# Laboratory notes: an antibody Fv on the acidic helical face of a carrier domain

## The acidic helical face

The target is a carrier domain-containing protein from Bacteroidota. Such domains are small helical proteins that ferry chemical groups between enzymes. The site poses a mixed problem: leucines and other apolar side chains offer grease to bury, but carboxylates crowd around them. A binder must fill the apolar patches while answering, or at least not repelling, the negative charge.

Target sequence: MENFLEQMAEIMEVDSVKKEDAIQSFEAWDSLATLSIIALADEEYGVSLVNQEIIDSNTIEGLYNLIQSKK

The binder is an antibody Fv, its heavy and light chains each numbered sequentially from the first residue shown.

Starting design: VH: EVQLVESGAEVKKPGASVKVSCKASGYLSIRDFIHWVRQAPGQRLEWMGWILLFLPGPKYSQKFQDRVTITRDTSASTAYMELSSLRSEDTAIYYCARMDLRVKKSGSSLFTTALDYWGQGTLVTVSS VL: QSALTQPASVSGSPGQSITISCTGTSSDIGRYNYVSWFQQHPGKAPKLMLYDVSKRASGVSSRFSGSKSGNTASLTISGLQAEDEADYYCSSRTKGFRYVFGGGTKLTVL

Here is the predicted structure of the unmutated complex.
């Protein structure tokens, strides 16, 4: 989890994120952020994500839980 | 391997527009960015913007955002750069270049980014 | 910032080492580890030599190395050869996943 929060902070171009933060609330949320999350899940966690799954996870923690559930 | 093939040289009058194409072939992925970079004779490289080839975009340089439009045709694996209201100082070679977005396994930054494949360049000459 | 600052020219003799500097700000080189270096021979497209500050592109000689300190990135070429004579450009990421290039450096091998 802690490592994931640091990775998401870099993707969103902020100093830190909280697990409760809404994914779509970030200024950097766009197709680049989506691509970065898909790339991260695939290469770091071995998990395939699609855009709608990312949106549906709502929060940073929701996204992490989705990734862990697909392992 | 990736190959980028650009459209042929163009001669335009001031005030016109030009649209350069960049067809990508070979091993491509959803993570492929096409950047547009220009170089006037004897001048430095200037970044104009990028587009994701298979996802919505683009992103533009502050200098060019009012005159440049970058688009794509996903089914043709082709990106386009259109520059409007041409002036003589827009005479340049216009390059497309591919960036492959990869996650680093270690290091101080999350991603590896490399403009590793370049098109041959398209000369656009603006003269009256 | 519209450009990174590079020396206009550098020169060296065959077998020597040279270093080309690329100076930006705390908003680009000082903030991001996304510095690239490109070699360009006359009439040719740029060729990627280094990316991510110090990583060599595929097929690039180990004579080419890169580093950064603060707001300045450096390209070092050791064991200079005649074919190294070219223009060299640096680039850096800026905020919003944008990019900026340096003004270029002409390397002459004497």
């Amino acid at each position: 989890m802690e490592n994931f929060l640091e990775q998401m902070a870099e993707i969103m171009e902020v100093d830190s994120v909280k697990k409760e933060d809404a994914i779509q609330s970030f200024e950097a949320w766009d197709s680049l952020a989506t691509l970065s999350i898909i790339a991260l899940a695939d290469e770091e966690y071995g998990v395939s994500l699609v855009n709608q799954e990312i949106i549906d996870s709502n929060t940073i923690e929701g996204l992490y839980n989705l990734i862990q559930s697909k392992k | 391997e990736v190959q980028l093939v650009e459209s042929g040289a163009e001669v335009k009058k001031p005030g016109a527009s030009v649209k350069v194409s960049c067809k990508a072939s070979g091993y491509l992925s959803i993570r492929d960015f096409i950047h547009w970079v220009r170089q006037a004779p004897g001048q430095r490289l200037e970044w104009m913007g990028w587009i994701l080839l298979f996802l919505p975009g683009p992103k533009y340089s502050q200098k060019f955002q009012d005159r440049v439009t970058i688009t794509r045709d996903t089914s043709a694996s082709t990106a386009y750069m259109e520059l409007s209201s041409l002036r003589s100082e827009d005479t340049a070679i216009y390059y497309c270049a591919r960036m492959d977005l990869r996650v680093k396994k270690s290091g101080s930054s999350l991603f590896t980014t490399a403009l590793d494949y370049w098109g041959q360049g398209t000369l656009v000459t603006v003269s009256s | 910032q519209s450009a990174l600052t590079q020396p206009a020219s550098v020169s060296g003799s065959p077998g020597q080492s040279i270093t080309i500097s690329c100076t930006g700000t705390s908003s680009d080189i000082g903030r991001y580890n996304y510095v690239s270096w490109f070699q360009q021979h006359p009439g040719k497209a740029p060729k990627l030599m280094l990316y991510d500050v110090s990583k060599r592109a595929s097929g690039v000689s180990s004579r080419f190395s890169g580093s950064k300190s603060g707001n300045t990135a450096s390209l070092t070429i050791s064991g200079l050869q005649a074919e190294d004579e070219a223009d060299y450009y640096c680039s850096s990421r800026t905020k919003g996943f944008r990019y900026v290039f340096g003004g270029g450096t002409k390397l002459t091998v004497l």

In the starting model, heavy Phe33, Trp50, Leu52, Leu55 and Leu101 covered the target's Leu32 and Leu35. Heavy Arg31 paired with Asp42 and Glu43, heavy Lys59 with Asp30, and light Arg93 with Glu13. Every structure here, and every change in binding, was computed by a model scoring predicted interfaces; nothing was measured.

## Heavy CDR-H3 across the helices

Entry note: the heavy Arg102Ile, Phe111Trp variant was predicted to bind the target about as tightly as the best design so far, which was kept. Arg102 had formed a salt bridge with the target's Glu43; isoleucine could not, and merely sat nearby. Phe111 had packed against Ile11 and Ser36, whereas tryptophan kept only Ser36. Heavy Arg31 also pairs with Glu43, which may have softened the loss of charge.

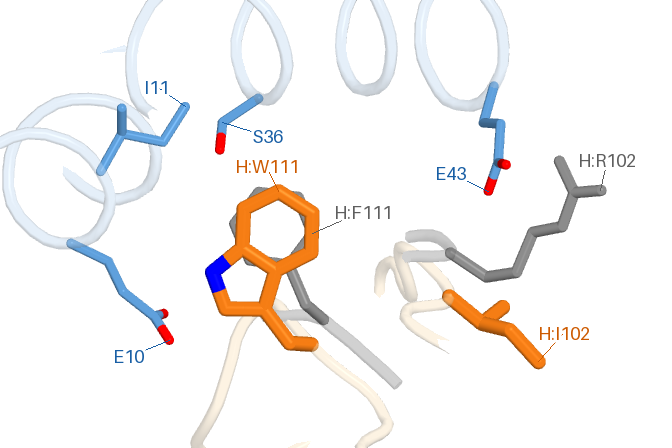
Close-up of heavy Arg102Ile and Phe111Trp, with old side chains gray, new ones orange and the target's Glu10, Ile11, Ser36 and Glu43 blue. Dashes in these pictures mark polar contacts in a single prediction; a bond that most other predictions lack is treated as absent in the text.

Heavy Leu110Ser, also in CDR-H3, and its consequence for complex formation with the target: no predicted difference, so the replacement was not carried forward. Leucine had packed against Gln7, Glu10 and Ile11. Serine gave up that packing but kept the backbone hydrogen bond to Glu10 and added one from its side chain. The new polar contact probably offset the lost apolar one.

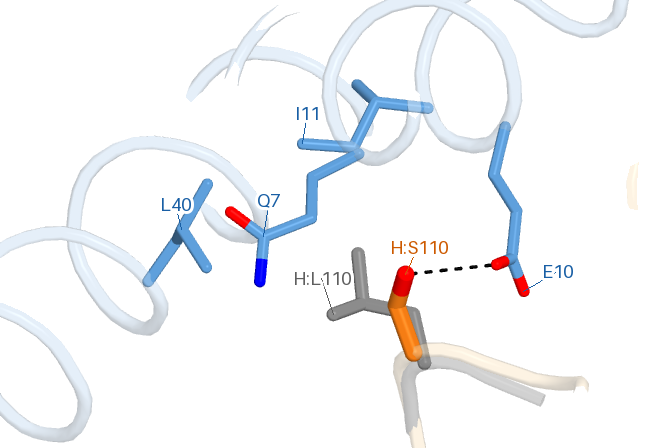
Close-up of heavy Leu110Ser beside the target's Gln7, Glu10, Ile11 and Leu40.

## The light-chain edge

In silico, light Phe97Gly in CDR-L3 should raise affinity for the target, and it became the best design so far. Phenylalanine had packed against Leu32; glycine, with no side chain, only lay near Glu13 and Leu32. Elsewhere, heavy Lys105 gained a hydrogen bond to the backbone of Glu43, while heavy Val103 lost its packing on Leu40. These contacts do not clearly explain a gain that came with the loss of an aromatic ring.

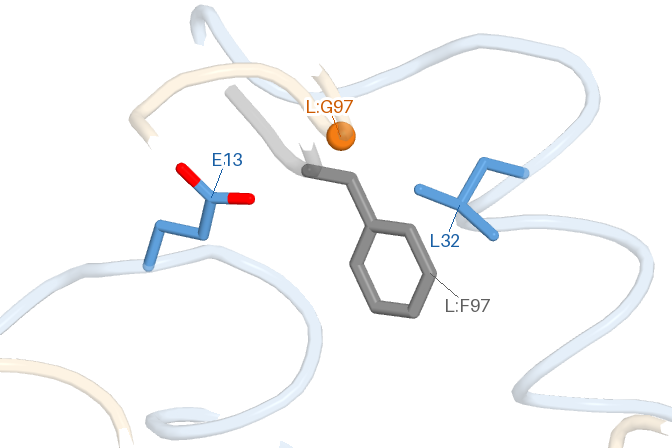
Close-up of light Phe97Gly near the target's Glu13 and Leu32.

The next design combined heavy Leu52Ala in CDR-H2, heavy Ala114Thr in CDR-H3 and light Gly96Arg in CDR-L3. Our model estimated that the set boosted binding, and all three were carried forward. Arg96 kept the backbone hydrogen bond to Glu13 and added a salt bridge to Glu27, a sensible match of opposite charges. Ala52 gave up leucine's packing on Ser31 and Leu35, though heavy Leu55 now also reached Ser31. Residue 114 touched nothing on the target before or after. The arginine is a plausible contributor, but nothing here separates the three.

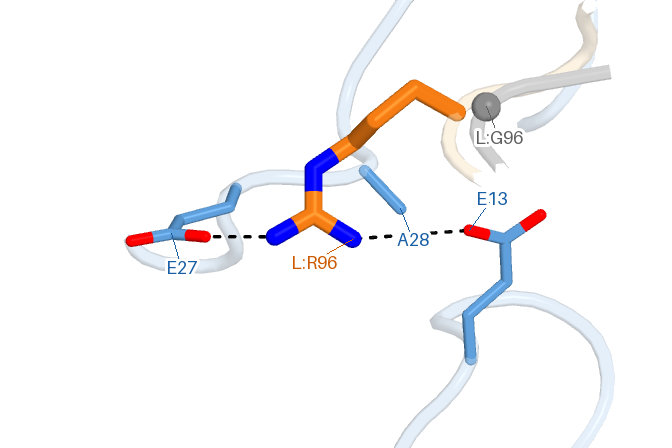
Close-up of light Gly96Arg near the target's Glu13, Glu27 and Ala28.

## The leucine patch and its rim

Change: heavy Leu55Gly, in CDR-H2. Predicted effect on the binder's hold on the target: much looser, so the best design so far stood. Leu55 had been packing against Ser31, Thr34, Leu35 and Asn51, and glycine made none of those contacts. Heavy Leu101 also lost its packing on Leu35. With a single replacement, the likely reason is the missing apolar side chain.

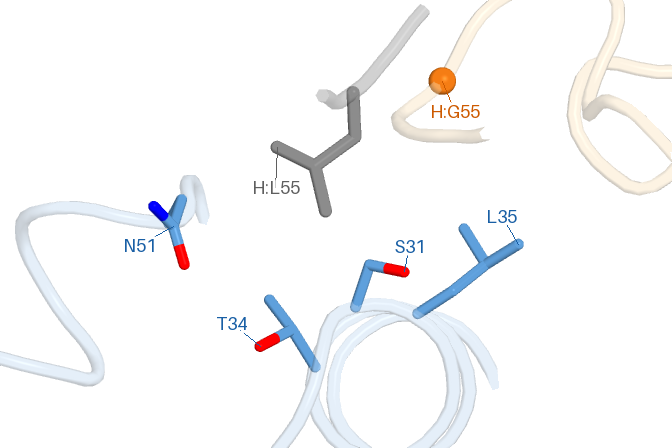
Close-up of heavy Leu55Gly at the target's Ser31, Thr34, Leu35 and Asn51.

Three changes were made to the binder together: heavy Gly57Ser in CDR-H2, with Val103His and Phe111Val in CDR-H3. The predicted outcome for binding was a decline, and the set was dropped. Ser57 kept the backbone hydrogen bond to Ser31. His103 lost the backbone hydrogen bond to Glu43, though its side chain formed one with Glu44. Val111 kept Ser36 but lost Ile11, perhaps because it is smaller than phenylalanine. The shares of the loss cannot be divided.

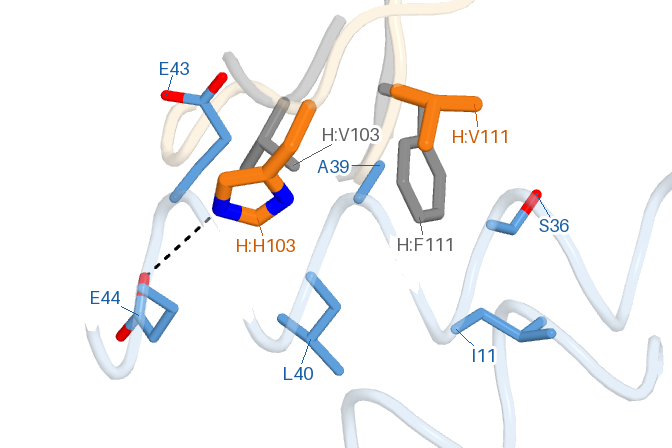
Close-up of heavy Val103His and Phe111Val among the target's Ile11, Ser36, Ala39, Leu40, Glu43 and Glu44.

Entry note: the heavy Leu55Asn, Ser109Glu variant was predicted to bind the target less tightly than the best design so far, which was retained. Asn55 packed only against Leu35, losing Ser31, Thr34 and Asn51. In CDR-H3, Ser109 had sat close to Glu10, and its replacement set a second negative charge there. A polar side chain on an apolar patch and like charges in proximity are both reasonable suspects, but they were not tested apart.

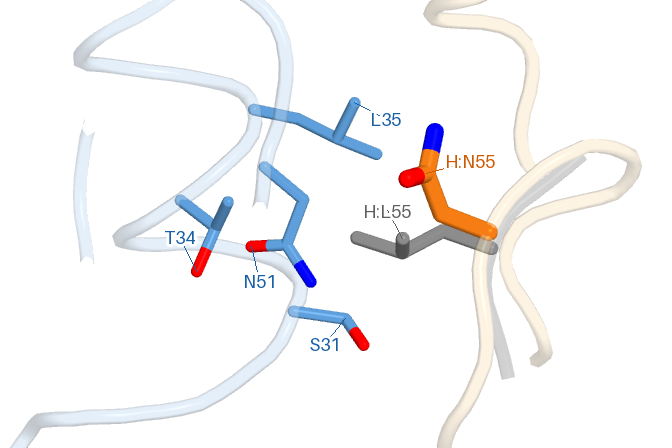
Close-up of heavy Leu55Asn at the target's Ser31, Thr34, Leu35 and Asn51.

Heavy Phe33Ser in CDR-H1 with light Arg96His in CDR-L3, and their consequence for complex formation with the target: a predicted loss, leaving the best design so far in place. Phe33 had packed against Leu32 and Leu35; serine only neared Leu35. His96 kept a hydrogen bond and packing with Glu27, but lost the salt bridge and the backbone hydrogen bond to Glu13. Serine's small, polar side chain seems a poor substitute for an aromatic ring over leucines, though the histidine may share the blame.

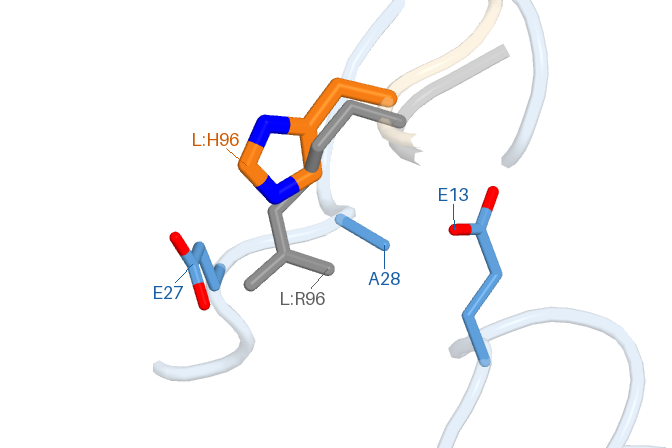
Close-up of light Arg96His near the target's Glu13, Glu27 and Ala28.

In silico, heavy Leu55Arg and Gly57Tyr in CDR-H2, joined by Leu101Met in CDR-H3, should greatly lower affinity for the target; none was kept. Arg55 retained only Leu35 of leucine's four partners. Tyr57 packed against Ser31 but lost the backbone hydrogen bond there, and Met101 no longer packed firmly on Leu35. Charge at position 55 probably suits the apolar patch badly, but three replacements arrived at once.

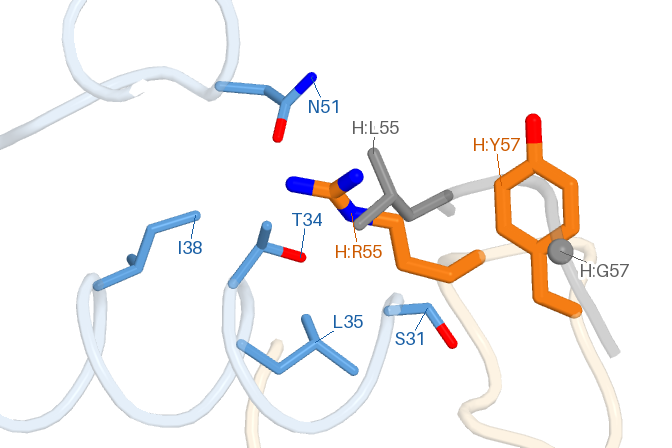
Close-up of heavy Leu55Arg and Gly57Tyr near the target's Ser31, Thr34, Leu35, Ile38 and Asn51.

## The acidic border

Our model estimated that heavy Arg102Ser, in CDR-H3, did not change binding, and the best design so far was left as it was. In that design Arg102 no longer held its salt bridge and only skirted Glu43. Serine did the same, so there was little contact to lose.

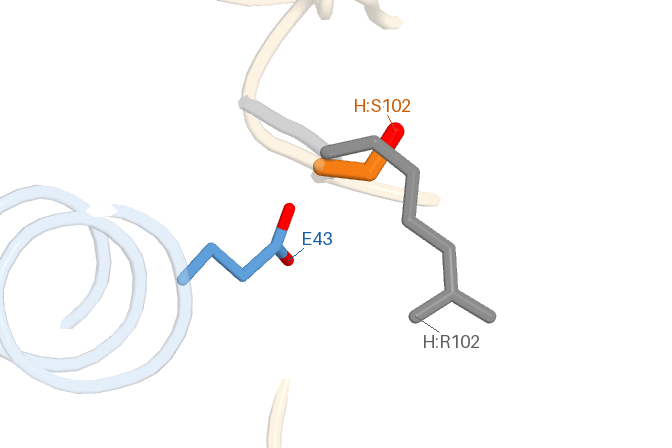
Close-up of heavy Arg102Ser beside the target's Glu43.

Change: heavy Leu55Asp in CDR-H2, heavy Lys105Tyr in CDR-H3 and light Tyr32Leu in CDR-L1. Predicted effect on the binder's hold on the target: far looser, and the set was rejected. Asp55 lost nearly all of leucine's packing, keeping only a marginal approach to Leu35. Tyr105 gained packing on Glu44, while Leu32 of the light chain lost a slight contact with Glu13. A negative charge in place of leucine on this acidic target is the likeliest problem, but the set does not prove it.

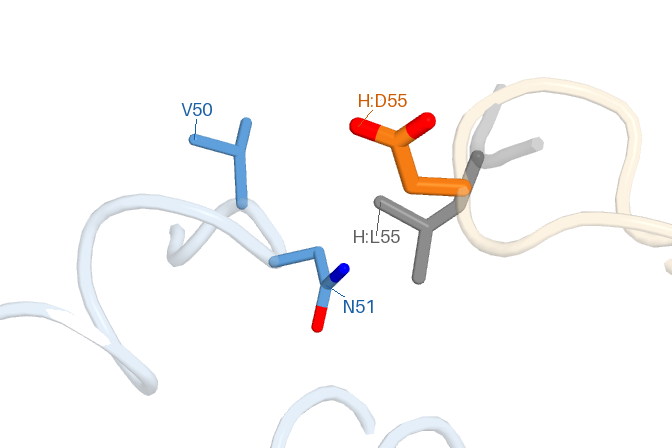
Close-up of heavy Leu55Asp, with the old binder laid onto the new pose and the target's Val50 and Asn51 drawn.

Two changes were made to the binder in CDR-H3: heavy Val103Gln and Ser109His. The predicted outcome for binding was a decline, so neither was adopted. Val103 had packed against Ala39, Glu43 and Glu44 and made a backbone hydrogen bond to Glu43. Gln103 kept packing only on Glu43 and formed a side-chain hydrogen bond to Glu44. His109 gained a hydrogen bond to Glu10. The new polar contacts evidently did not make up for what was lost, in the model's view.

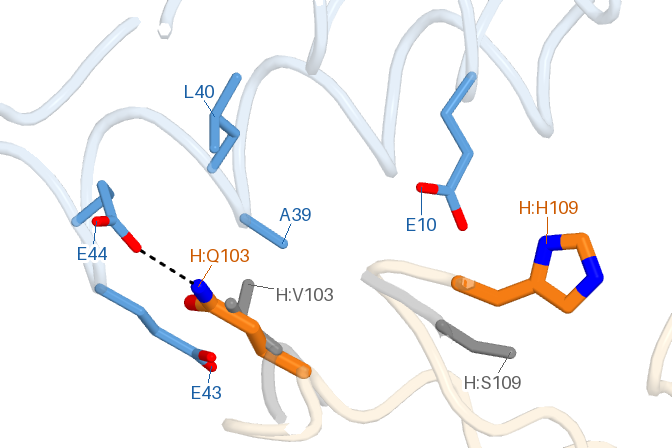
Close-up of heavy Val103Gln and Ser109His near the target's Glu10, Ala39, Leu40, Glu43 and Glu44.

Entry note: the variant with heavy Gly57Tyr, heavy Arg102Asn and light Tyr32Ile was predicted to bind the target about as tightly as the best design so far, which remained unchanged. Tyr57 lost the backbone hydrogen bond to Ser31, while heavy Trp50 gained packing there. Asn102 skirted Glu43 as arginine had. Ile32 lost contact with Glu13, and light Arg93 lost its salt bridge to the same residue. Why these losses cost nothing overall is not clear from the contacts.

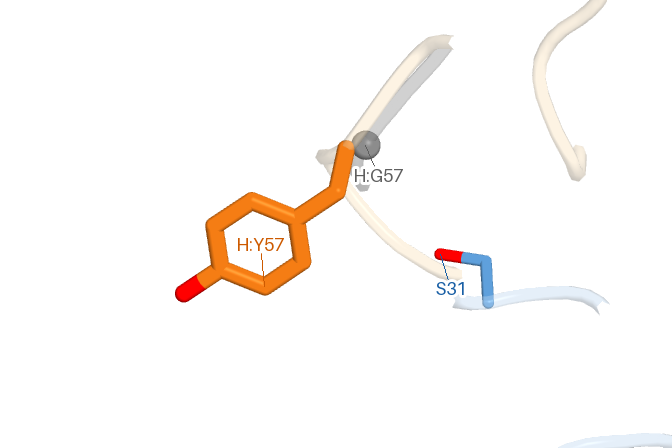
Close-up of heavy Gly57Tyr beside the target's Ser31.

Heavy Ser108Arg, in CDR-H3, and its consequence for complex formation with the target: no predicted difference, and serine stayed. Both side chains only approached Glu10. Heavy Lys105 gained a salt bridge to Glu44, yet the prediction did not move. Added positive charge without firm contact may simply contribute little.

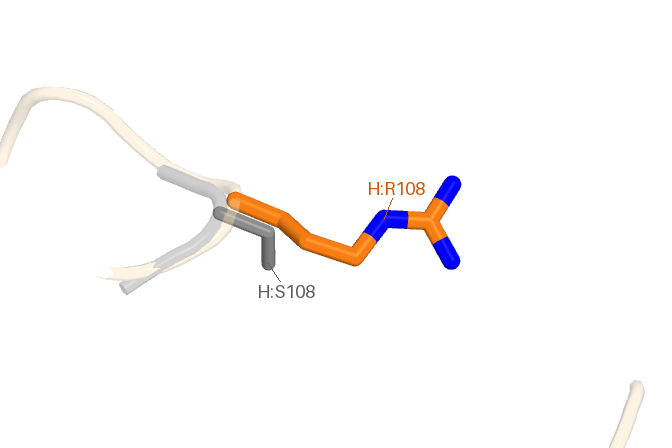
Close-up of heavy Ser108Arg, where no target residue lies close enough to be drawn.

## Ser31 and Leu35

In silico, heavy Gly57Asn in CDR-H2 with light Tyr32Thr in CDR-L1 should raise affinity for the target, and the pair was carried forward as the best design so far. Asn57 preserved the backbone hydrogen bond to Ser31, and heavy Trp50 now packed there too. Thr32 lost tyrosine's slight contact with Glu13. Light Lys95 gained packing on Glu13 as light Arg93 lost its salt bridge to it. The contacts do not say which replacement mattered.

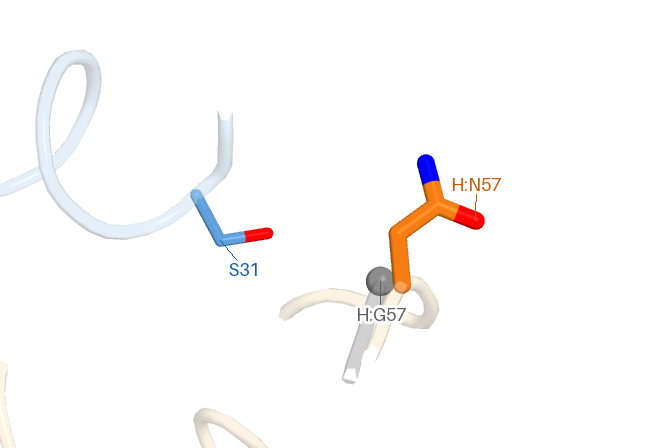
Close-up of heavy Gly57Asn beside the target's Ser31.

Our model estimated that heavy Leu101Ala, in CDR-H3, strongly diminished binding, so leucine was retained. Leu101 had packed against Leu35 and Ser36; alanine only came near Ala39. Light Tyr34 gained a hydrogen bond to Glu10, and light Arg93 regained its salt bridge to Glu13. Those polar gains apparently could not replace the buried apolar bulk.

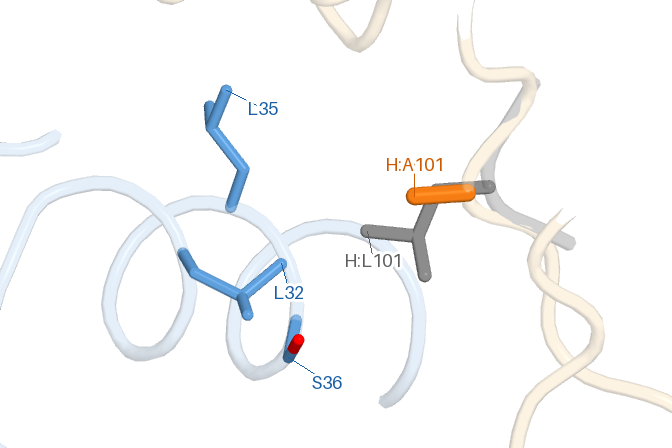
Close-up of heavy Leu101Ala near the target's Leu32, Leu35 and Ser36.

Change: light Arg93Lys, in CDR-L3. Predicted effect on the binder's hold on the target: neither tighter nor looser, and arginine stayed. Lysine formed a salt bridge with Glu13 and packed against Leu32, where arginine had only brushed Leu32. Light Lys95 lost its packing on Glu13, and heavy Leu110 its packing on Ile11, which may have cancelled the gain.

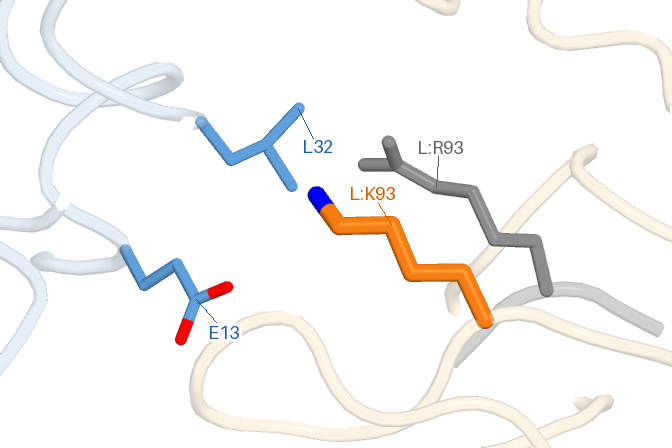
Close-up of light Arg93Lys near the target's Glu13 and Leu32.

Three changes were made to the binder together: heavy Leu55Met in CDR-H2, light Tyr34Phe in CDR-L1 and light Arg96Ser in CDR-L3. The predicted outcome for binding was no change, and the set was not adopted. Met55 kept leucine's packing on Ser31, Thr34 and Leu35, as expected of another apolar side chain of similar size. Phe34 lost a slight contact with Glu10. Ser96 kept the backbone hydrogen bond to Glu13 but lost the salt bridge to Glu27, while light Arg93 regained one to Glu13.

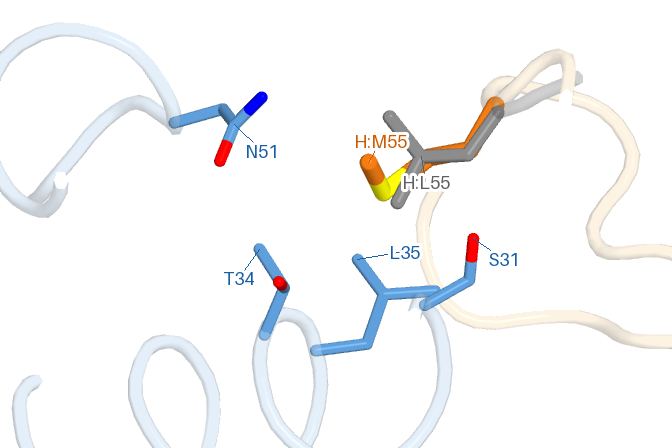
Close-up of heavy Leu55Met at the target's Ser31, Thr34, Leu35 and Asn51.

The overall best was therefore the design carrying heavy Leu52Ala, Gly57Asn and Ala114Thr with light Tyr32Thr, Gly96Arg and Phe97Gly. It was predicted to bind far better than the starting design, through an interface modelled with moderate confidence.

Final design: VH: EVQLVESGAEVKKPGASVKVSCKASGYLSIRDFIHWVRQAPGQRLEWMGWIALFLPNPKYSQKFQDRVTITRDTSASTAYMELSSLRSEDTAIYYCARMDLRVKKSGSSLFTTTLDYWGQGTLVTVSS VL: QSALTQPASVSGSPGQSITISCTGTSSDIGRTNYVSWFQQHPGKAPKLMLYDVSKRASGVSSRFSGSKSGNTASLTISGLQAEDEADYYCSSRTKRGRYVFGGGTKLTVL

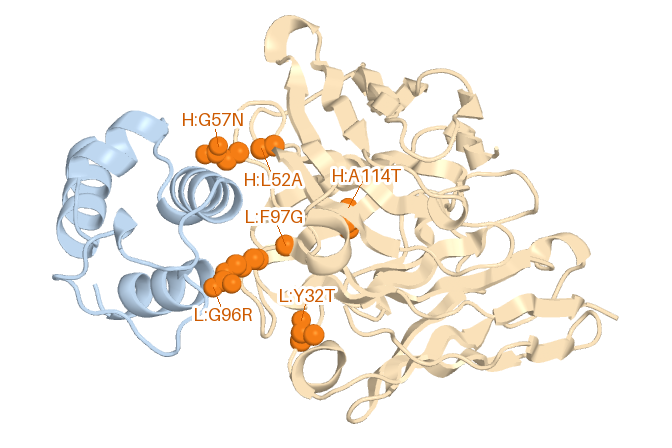
The whole final complex, with the target pale blue, the binder pale orange and the side chains that differ from the start shown as orange spheres.

## What this target wants from a binder

The predictions favor apolar bulk over Leu35 above all. Heavy Leu55 and Leu101 carry this contact: cutting either back alone, to glycine or alanine, brought a large predicted loss. At position 55 methionine appeared acceptable, while asparagine, arginine and aspartate all appeared in weaker sets. Heavy Phe33 probably belongs to the same core, though its serine replacement was never tested alone.

Heavy Val103 is best left alone, since histidine and glutamine both came with predicted losses, each alongside other changes. Near Glu10, a negative charge at heavy 109 is a sensible thing to avoid, though unproven.

Salt bridges look helpful but seldom decisive. Light Arg96 arrived with a gain, yet serine there, in a mixed set, cost nothing. Heavy 102 tolerated isoleucine, serine and asparagine, and light 93 accepted lysine. Heavy Arg31 and Lys59 still pair with acidic residues in the final model, but neither was varied.

Small residues can serve at the edges: glycine at light 97 was favored over phenylalanine, and serine at heavy 110 was tolerated in the starting design. At heavy 57, asparagine came with a gain, but its share is unresolved. The predictions thus favor securing the leucine contacts first, then adding positive charge where it meets a carboxylate without disturbing them.